# Nanobody design against a Ralstonia adhesin E-like protein

This site on the Ralstonia surface-adhesin protein E-like domain-containing protein mixes exposed hydrophobic side chains with arginines, aspartates and open backbone groups. A binder has to cover the greasy patches while giving the polar groups partners to replace water. No experimental measurements are used here: structures and binding outcomes are all computational predictions.

Target sequence: MTVVKRSVWQWILVCSAGLGTTWASAPASAARWHEYLATTSVSASIDRASLRSDRAGHKVFLARTVLKRGERRGHGGRYRPGTVILSRQEIDCRRQRIRLVDYVVRGPDGTALDSDTATGAHWMRIRPGTLAARSAGYVCARR

Starting nanobody (VHH): DVQLQASGGGSVQAGGSLRLSCVASQNIDEDEYLGWYRQVPGSQRERVALIADDYTKYAGSVEGRFTISRDNAKNSIYLQMNNLKPEDSAVYYCRAFWYALYWGQGTQVTVSS

Predicted structure:
């Protein structure tokens, strides 16, 4: 936990410095993962403890996707079971749009495998029946 | 397991065109970020193009010359590369990112002066 939280907070802190968000100031909070998708291959979860509304009223939160089974081609190698993508995401509940703010990929031992600092991802429409719709259903039903 | 299979690389003269293809072994969720990246040996992998839903974004160095597209019926994404320059020479990788955590294998593009 500490290694994963430390790396995630460092990543988020670097990106948050440009945003000035409250996430950067709360590294000690224990994660409270809510799983919204579980297949034989993948688990996707939202950290309930990280969920906040920003100045625009968008929901901002940490998310985690875990590779449970199989190997996948990674950046310069293979992603094995236990590989995790940790990301900060933002949902505009009113317009039903979602975007990725930043992320890090770590192996099962916590080693950073991939970091892309220039995601700058544009808003995607949240469509019914999608994974984004599952996460939005959870996130947008909360205060 | 989900795999991405990239193809379409090759050698071409400057000013030429190539079309890269990337086929997924199973359906990709519509809200995955899909993209093309490139890497020259000894350098960091650079994002070239991104597609999510109806949104596309390009690196400044390729904007106006490259077009990313998606064919959901074929589980494929494409990169149409026009007016190629020697600095576009690299290994190109496709990627599904967000929920599906993987890269395609590289396909070499070489642009001669």
């Amino acid at each position: 936990m500490t290694v994963v939280k430390r790396s995630v907070w460092q990543w988020i802190l670097v990106c948050s410095a440009g945003l000035g968000t409250t996430w950067a100031s709360a590294p000690a909070s224990a994660a409270r993962w809510h799983e919204y998708l579980a297949t034989t291959s993948v688990s996707a979860s939202i950290d309930r403890a990280s969920l906040r509304s920003d100045r625009a009223g968008h929901k901002v939160f940490l998310a985690r996707t875990v590779l449970k089974r199989g190997e996948r081609r990674g950046h310069g190698g293979r992603y094995r079971p236990g590989t995790v993508i940790l990301s900060r995401q933002e949902i505009d509940c009113r317009r039903q749009r979602i975007r990725l703010v930043d992320y890090v990929v770590r192996g099962p031992d916590g080693t950073a495998l991939d970091s892309d600092t220039a995601t700058g991802a544009h808003w995607m429409r949240i469509r019914p029946g999608t994974l984004a719709a599952r996460s939005a259903g959870y996130v947008c039903a909360r205060r | 397991d989900v795999q991405l299979q990239a193809s379409g690389g090759g050698s071409v003269q400057a000013g030429g065109s190539l079309r890269l293809s990337c086929v997924a072994s199973q359906n990709i969720d519509e809200d995955e970020y899909l993209g093309w990246y490139r890497q020259v040996p000894g350098s960091q992998r650079e994002r070239v193009a991104l597609i999510a839903d109806d949104y596309t974004k390009y690196a400044g160095s390729v904007e106006g010359r490259f077009t990313i597209s998606r064919d959901n019926a074929k589980n494929s994404i494409y990169l149409q590369m026009n007016n190629l320059k020697p600095e576009d020479s690299a290994v190109y990788y496709c990627r599904a990112f967000w929920y599906a955590l993987y890269w395609g294998q590289g396909t070499q593009v070489t642009v001669s002066s």

Residues are numbered sequentially along each chain, without an antibody numbering scheme. Each candidate is made from, and compared with, the working design, meaning the best so far.

Candidate 1. With glutamine in place of Tyr33 in CDR1 and tyrosine in place of Phe97 in CDR3, the nanobody is predicted to bind less readily. Tyr33 lies against target Leu100 and Met124 and hydrogen-bonds to the backbone of Leu100 and His122; glutamine keeps only the His122 bond. Tyr97 bonds to the Leu100 backbone but leaves target Tyr103, and the pose shifts. Lost hydrophobic cover is a plausible cause, and neither mutation is kept.

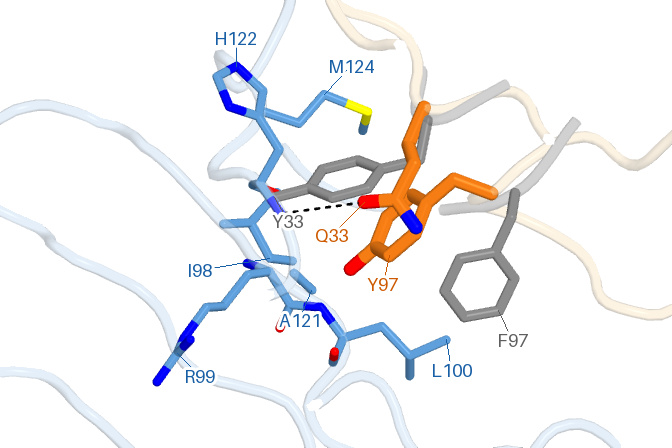
Glutamine in place of Tyr33 and tyrosine in place of Phe97 near target Leu100, His122 and Met124, with the old binder laid onto the new pose (old side chains gray, new orange, target blue). In every panel, a dashed line is a polar contact in that particular model; the text goes by what most predictions agree on, which may be fewer bonds.

Candidate 2. The form with arginine in place of Tyr33 and lysine in place of Tyr55 in CDR2 is expected to grip far less tightly. The two tyrosines together cover target Leu100, His122 and Met124, whereas the variant has no reliable placement. Trading rings for positive charges near target Arg125 and Arg127 may be the problem. Both tyrosines stay.

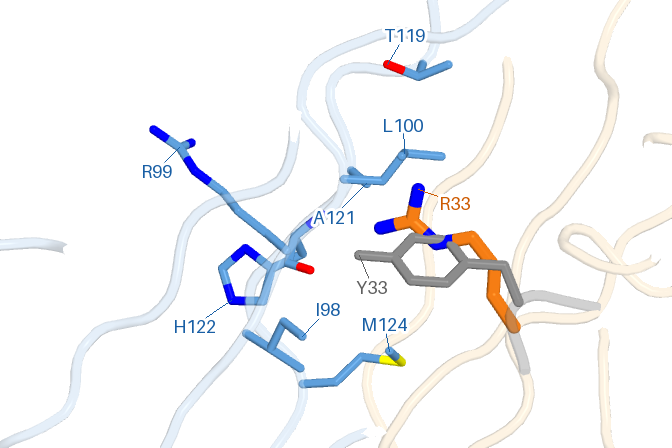
Arginine in place of Tyr33, laid onto the earlier design's pose, near target Leu100, His122 and Met124.

Candidate 3. Introduce alanine in place of Arg95 and aspartate in place of Tyr102, both in CDR3, and predicted binding declines sharply. Arg95 pairs with target Asp114 and hydrogen-bonds to Tyr103, while binder Tyr102 rests on target Arg72. The variant cannot be positioned with confidence, so blaming those lost contacts is an inference. The pair is dropped.

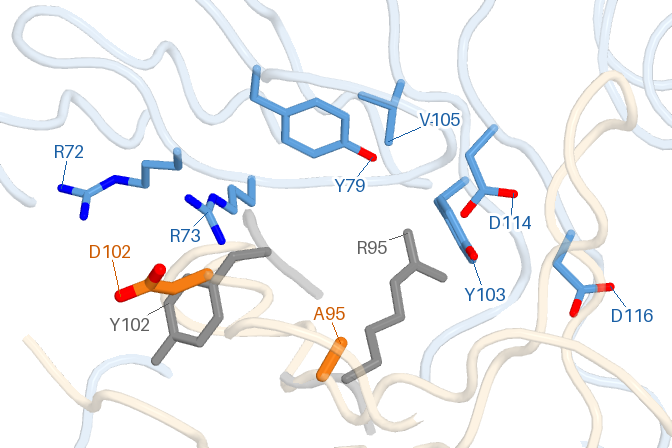
Alanine in place of Arg95 and aspartate in place of Tyr102, with target Arg72, Tyr103 and Asp114.

Candidate 4. The mutation is tyrosine in place of Asp29 in CDR1, and the computed verdict is stabilizing for binding. Aspartate touches target Leu131 and bonds to its backbone; tyrosine keeps the packing alone. A ring may suit that leucine better than a charge does, though contacts also change elsewhere, with binder Asp53 settling against target Arg127. This becomes the working design.

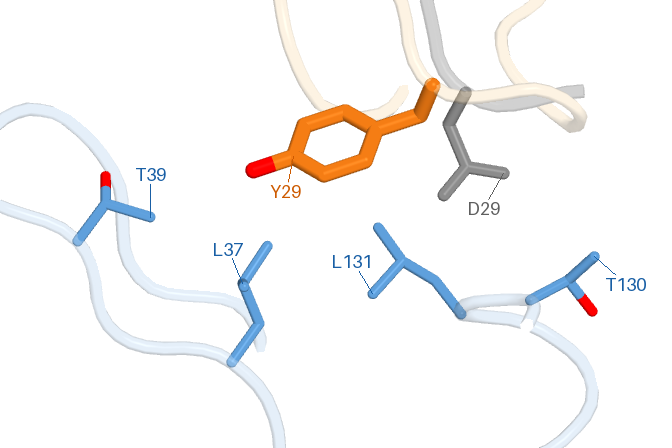
Tyrosine in place of Asp29, with target Leu37, Thr130 and Leu131.

Candidate 5. Glycine in place of Tyr33 with leucine in place of Trp98 in CDR3 is flagged for a large predicted affinity loss. Both original rings cover target Leu100 and Met124, and the tryptophan also reaches Gln89 and Ile98. No dependable bound arrangement emerges, perhaps because too much of the central contact surface disappears at once. The working design stands.

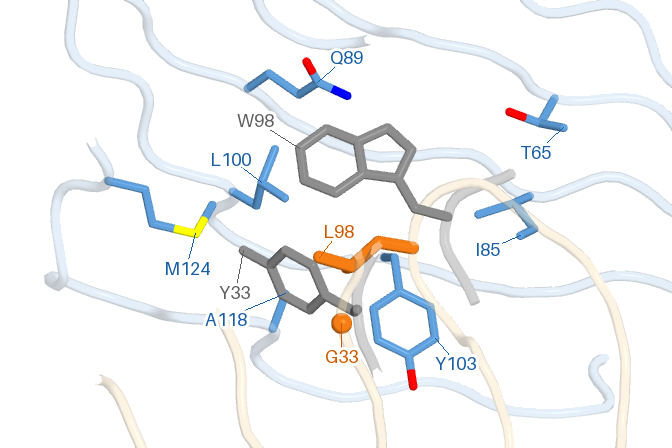
Leucine in place of Trp98 and glycine in place of Tyr33, with target Gln89, Leu100 and Met124.

Candidate 6. With aspartate in place of Glu30 in CDR1 and histidine in place of Tyr33, modelled binding is essentially unaltered. The shorter acid loses its salt bridge to target Arg127, and histidine retains Met124 but leaves Leu100 and His122. New links, including a salt bridge from binder Asp54 to target Arg125, may compensate. Neither mutation is adopted.

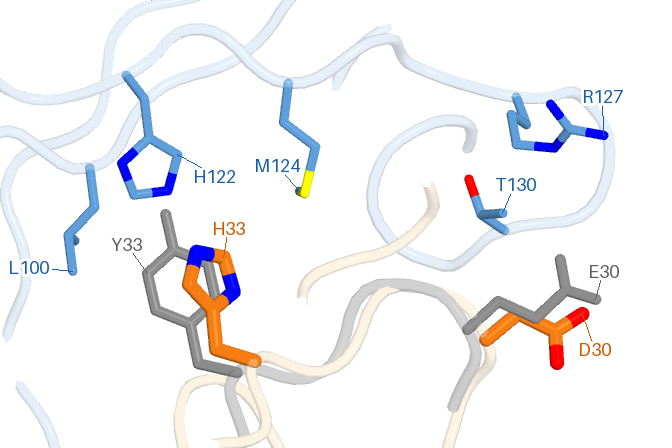
Histidine in place of Tyr33 and aspartate in place of Glu30, with target Leu100, Met124 and Arg127.

Candidate 7. Given lysine in place of Arg95, the nanobody is predicted to bind much as before. Arginine pairs with target Asp114 and Asp116; lysine keeps Asp116 and the hydrogen bond to Tyr103. Either positive side chain seems adequate for this acidic patch. Arg95 stays.

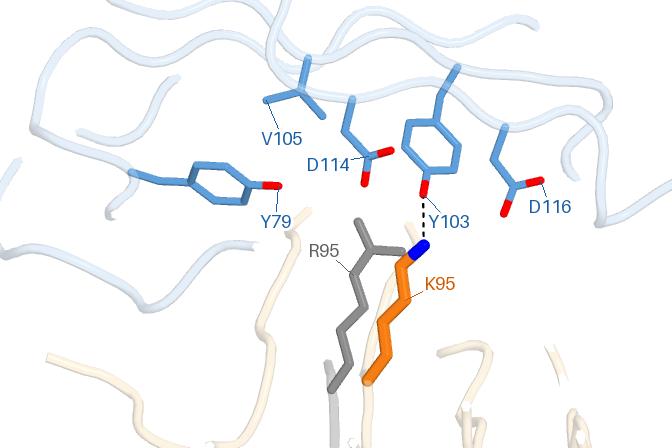
Lysine in place of Arg95, with target Tyr103, Asp114 and Asp116.

Candidate 8. The form with leucine in place of Phe97 and tyrosine in place of Leu101, both in CDR3, grips less tightly in the model. Phe97 spans target Leu100 and Tyr103, but leucine only grazes Leu100. Tyr101 keeps target Ile85 and gains Tyr103 while giving up Tyr79 and Val105. Moving the ring along the loop apparently fits these strands less well, and the pair is set aside.

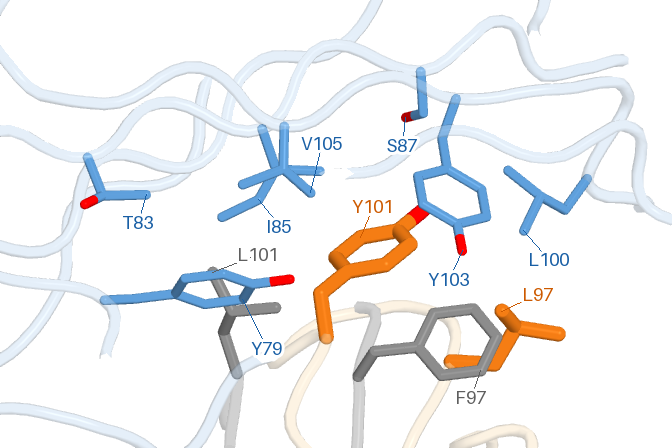
Tyrosine in place of Leu101 and leucine in place of Phe97, with target Tyr79, Ile85, Leu100 and Tyr103.

Candidate 9. Put glutamine in place of Asp53 and asparagine in place of Tyr55, both in CDR2, and computed binding hardly shifts. The salt bridge to target Arg127 goes, but packing against Met124 and His122 survives. Glutamine now bonds to the backbone of target Arg125 and asparagine to that of Trp123, which may balance the loss. The working design is unchanged.

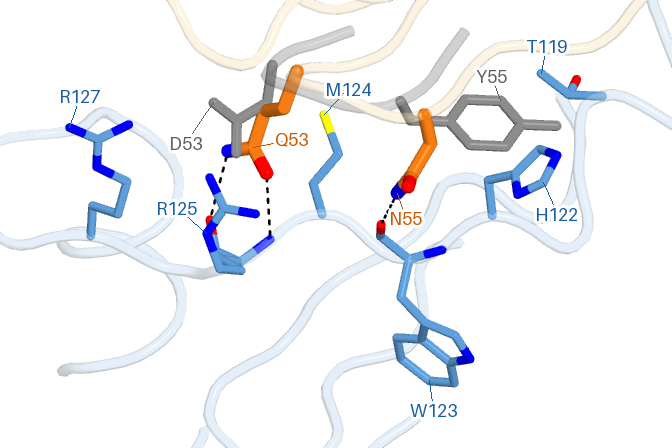
Glutamine in place of Asp53 and asparagine in place of Tyr55, with target His122, Trp123, Arg125 and Arg127.

Candidate 10. The mutations are tyrosine in place of Glu32 in CDR1 and valine in place of Ala52 in CDR2, and the predicted verdict is stabilizing. Valine sits against target Met124, which alanine only brushes. Glu32 has no steady partner, and tyrosine just reaches the same methionine. Elsewhere, binder Tyr33 regains its bond to the target His122 backbone, while binder Tyr29 leaves Leu131. Better cover of Met124 is a reasonable explanation, though neither mutation can claim it alone. Both enter the working design.

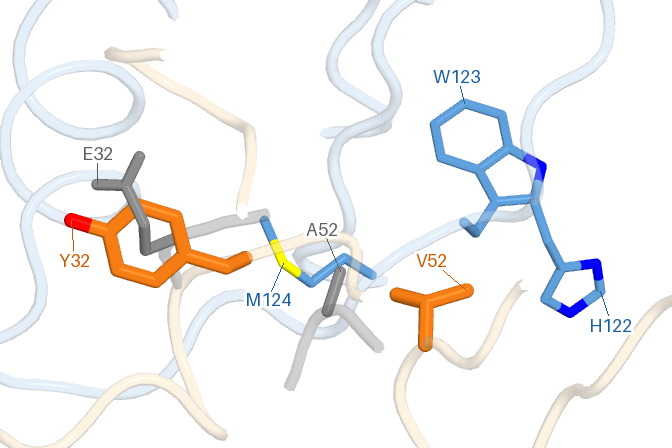
Valine in place of Ala52 and tyrosine in place of Glu32, with target His122, Trp123 and Met124.

Candidate 11. Leucine in place of Trp98, this time alone, registers as making little difference to predicted affinity. Tryptophan touches target Tyr36, Ile98, Met124, Leu131 and Ala132, whereas leucine settles on Leu100 and Met124. A smaller hydrophobic residue seems sufficient here. That casts suspicion on Gly33 or the combination in candidate 5, although the background differs. Trp98 is retained.

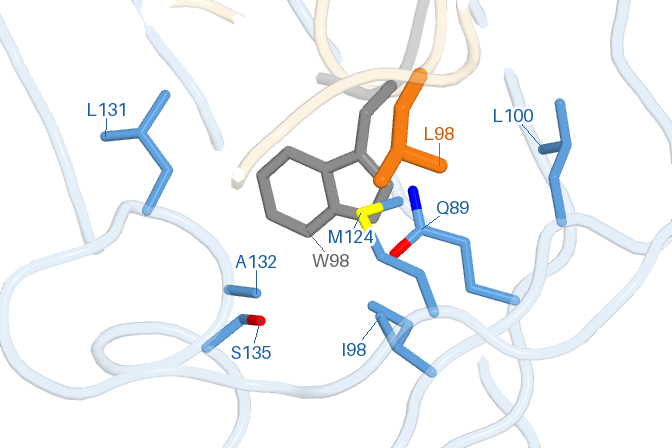
Leucine in place of Trp98, with target Ile98, Leu100, Met124 and Leu131.

Candidate 12. With leucine in place of Asp31 in CDR1, modelled binding is greatly reduced. Aspartate lies against target Thr130 and Leu131 and bonds to the Leu131 backbone, where a loop enters a helix. Leucine finds no lasting contact, and binder Trp98 loses target Met124. Acids often suit the start of a helix, but the lost bond need not be the cause. Asp31 stays.

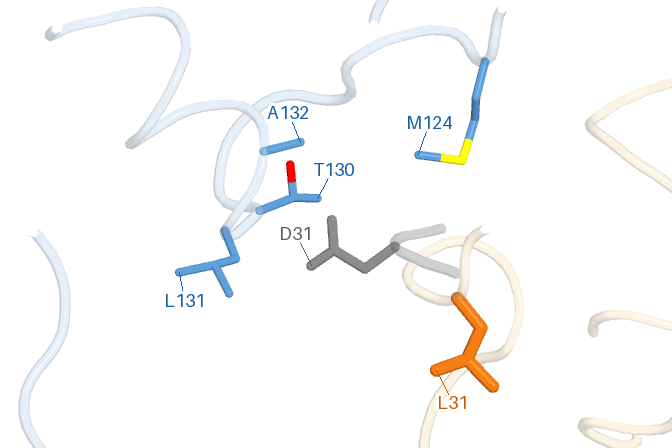
Leucine in place of Asp31, with target Thr130, Leu131 and Ala132.

Candidate 13. Carrying phenylalanine in place of Asp31, the nanobody is expected to bind about as before. The ring gives up the same contacts as leucine and merely skims target Met124. The backbone bond is therefore dispensable in this variant, and the contacts do not explain why the two replacements differ so much. The mutation is not carried forward.

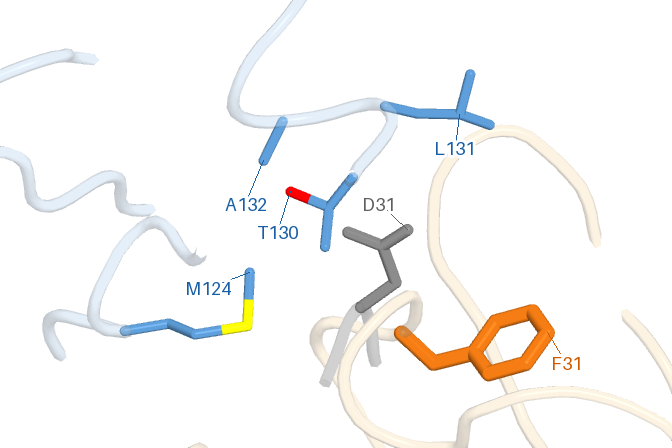
Phenylalanine in place of Asp31, with target Met124, Thr130 and Leu131.

Candidate 14. The form with phenylalanine in place of Tyr33 and methionine in place of neighbouring Leu34 is predicted to grip less tightly. Phenylalanine keeps target Leu100 but trades Ala121 and His122, including the backbone bond, for Thr119. Neither residue at binder position 34 steadily contacts the target. The missing hydroxyl may matter, though methionine could also disturb the loop. Both mutations are dropped.

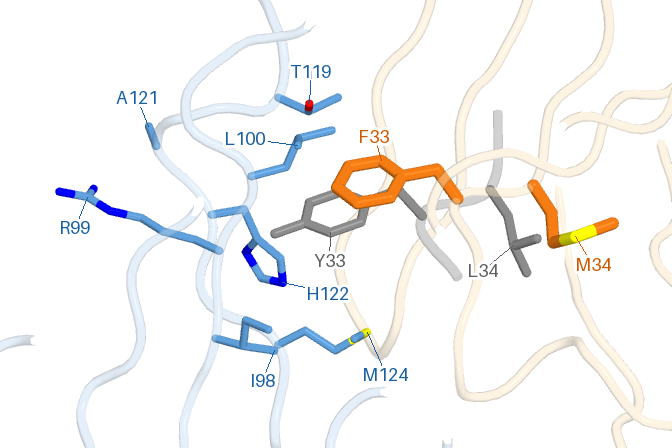
Phenylalanine in place of Tyr33 and methionine in place of Leu34, with target Leu100, Thr119 and His122.

Candidate 15. Introduce phenylalanine in place of Asp31 and glutamate in place of Tyr32, and computed binding falls steeply. Phe31 loses aspartate's hold on target Thr130 and Leu131, and Glu32 lies against target Met124. Since Phe31 alone is tolerated, the comparison implicates Glu32 in this background, possibly because it puts a charge on a hydrophobic surface. The pair is not kept.

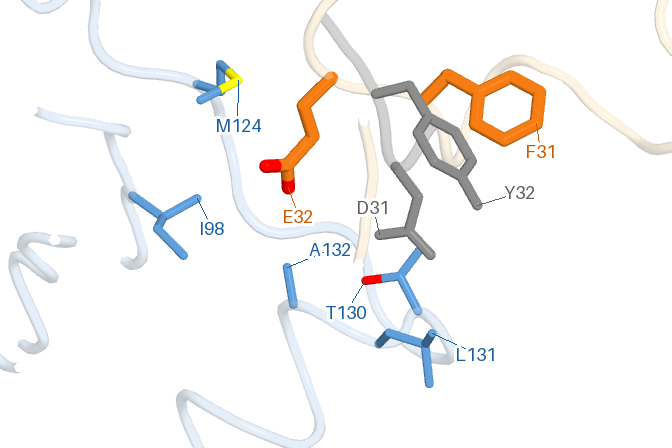
Phenylalanine in place of Asp31 and glutamate in place of Tyr32, with target Met124, Thr130 and Leu131.

The best design overall is candidate 10, which carries Tyr29, Tyr32 and Val52. It is predicted to bind far better than the starting nanobody, with moderate confidence in the modelled interface.

Final sequence: DVQLQASGGGSVQAGGSLRLSCVASQNIYEDYYLGWYRQVPGSQRERVALIVDDYTKYAGSVEGRFTISRDNAKNSIYLQMNNLKPEDSAVYYCRAFWYALYWGQGTQVTVSS

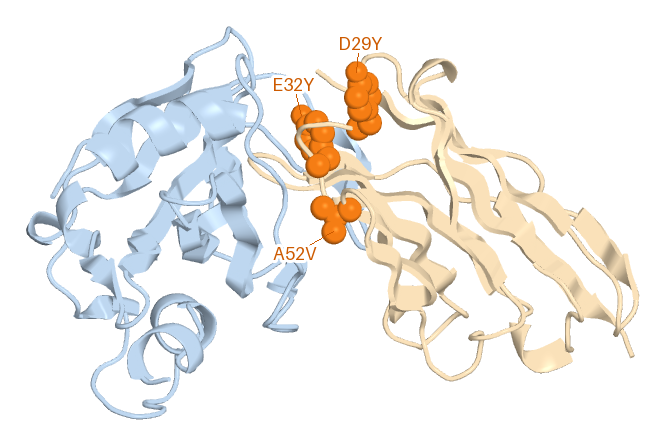
The final complex, with the target pale blue, the binder pale orange and side chains that differ from the start as orange spheres.

The predictions favor hydrophobic cover over target Leu100, Tyr103 and Met124, supplied by binder Tyr33, Val52, Phe97, Leu101 and either tryptophan or leucine at 98. Tyrosine is the best-supported choice at 33, where it both packs and bonds to backbone, although histidine is tolerated in one pairing. Tyr29 is favored even though its Leu131 contact does not persist, as is Tyr32 together with Val52.

Around that centre, the models support a positive residue at binder position 95 facing target Asp114 and Asp116, and polar partners at 53 and 55 for the loop from target His122 to Arg127. Aspartate or phenylalanine serves at binder position 31. The predictions argue against leucine there, against Glu32 beside Phe31, and against exchanging the aromatic and aliphatic roles of 97 and 101. Glycine, arginine, glutamine or phenylalanine at 33, and the joint removal of Arg95 and Tyr102, are also disfavored, though that evidence comes only from paired mutations.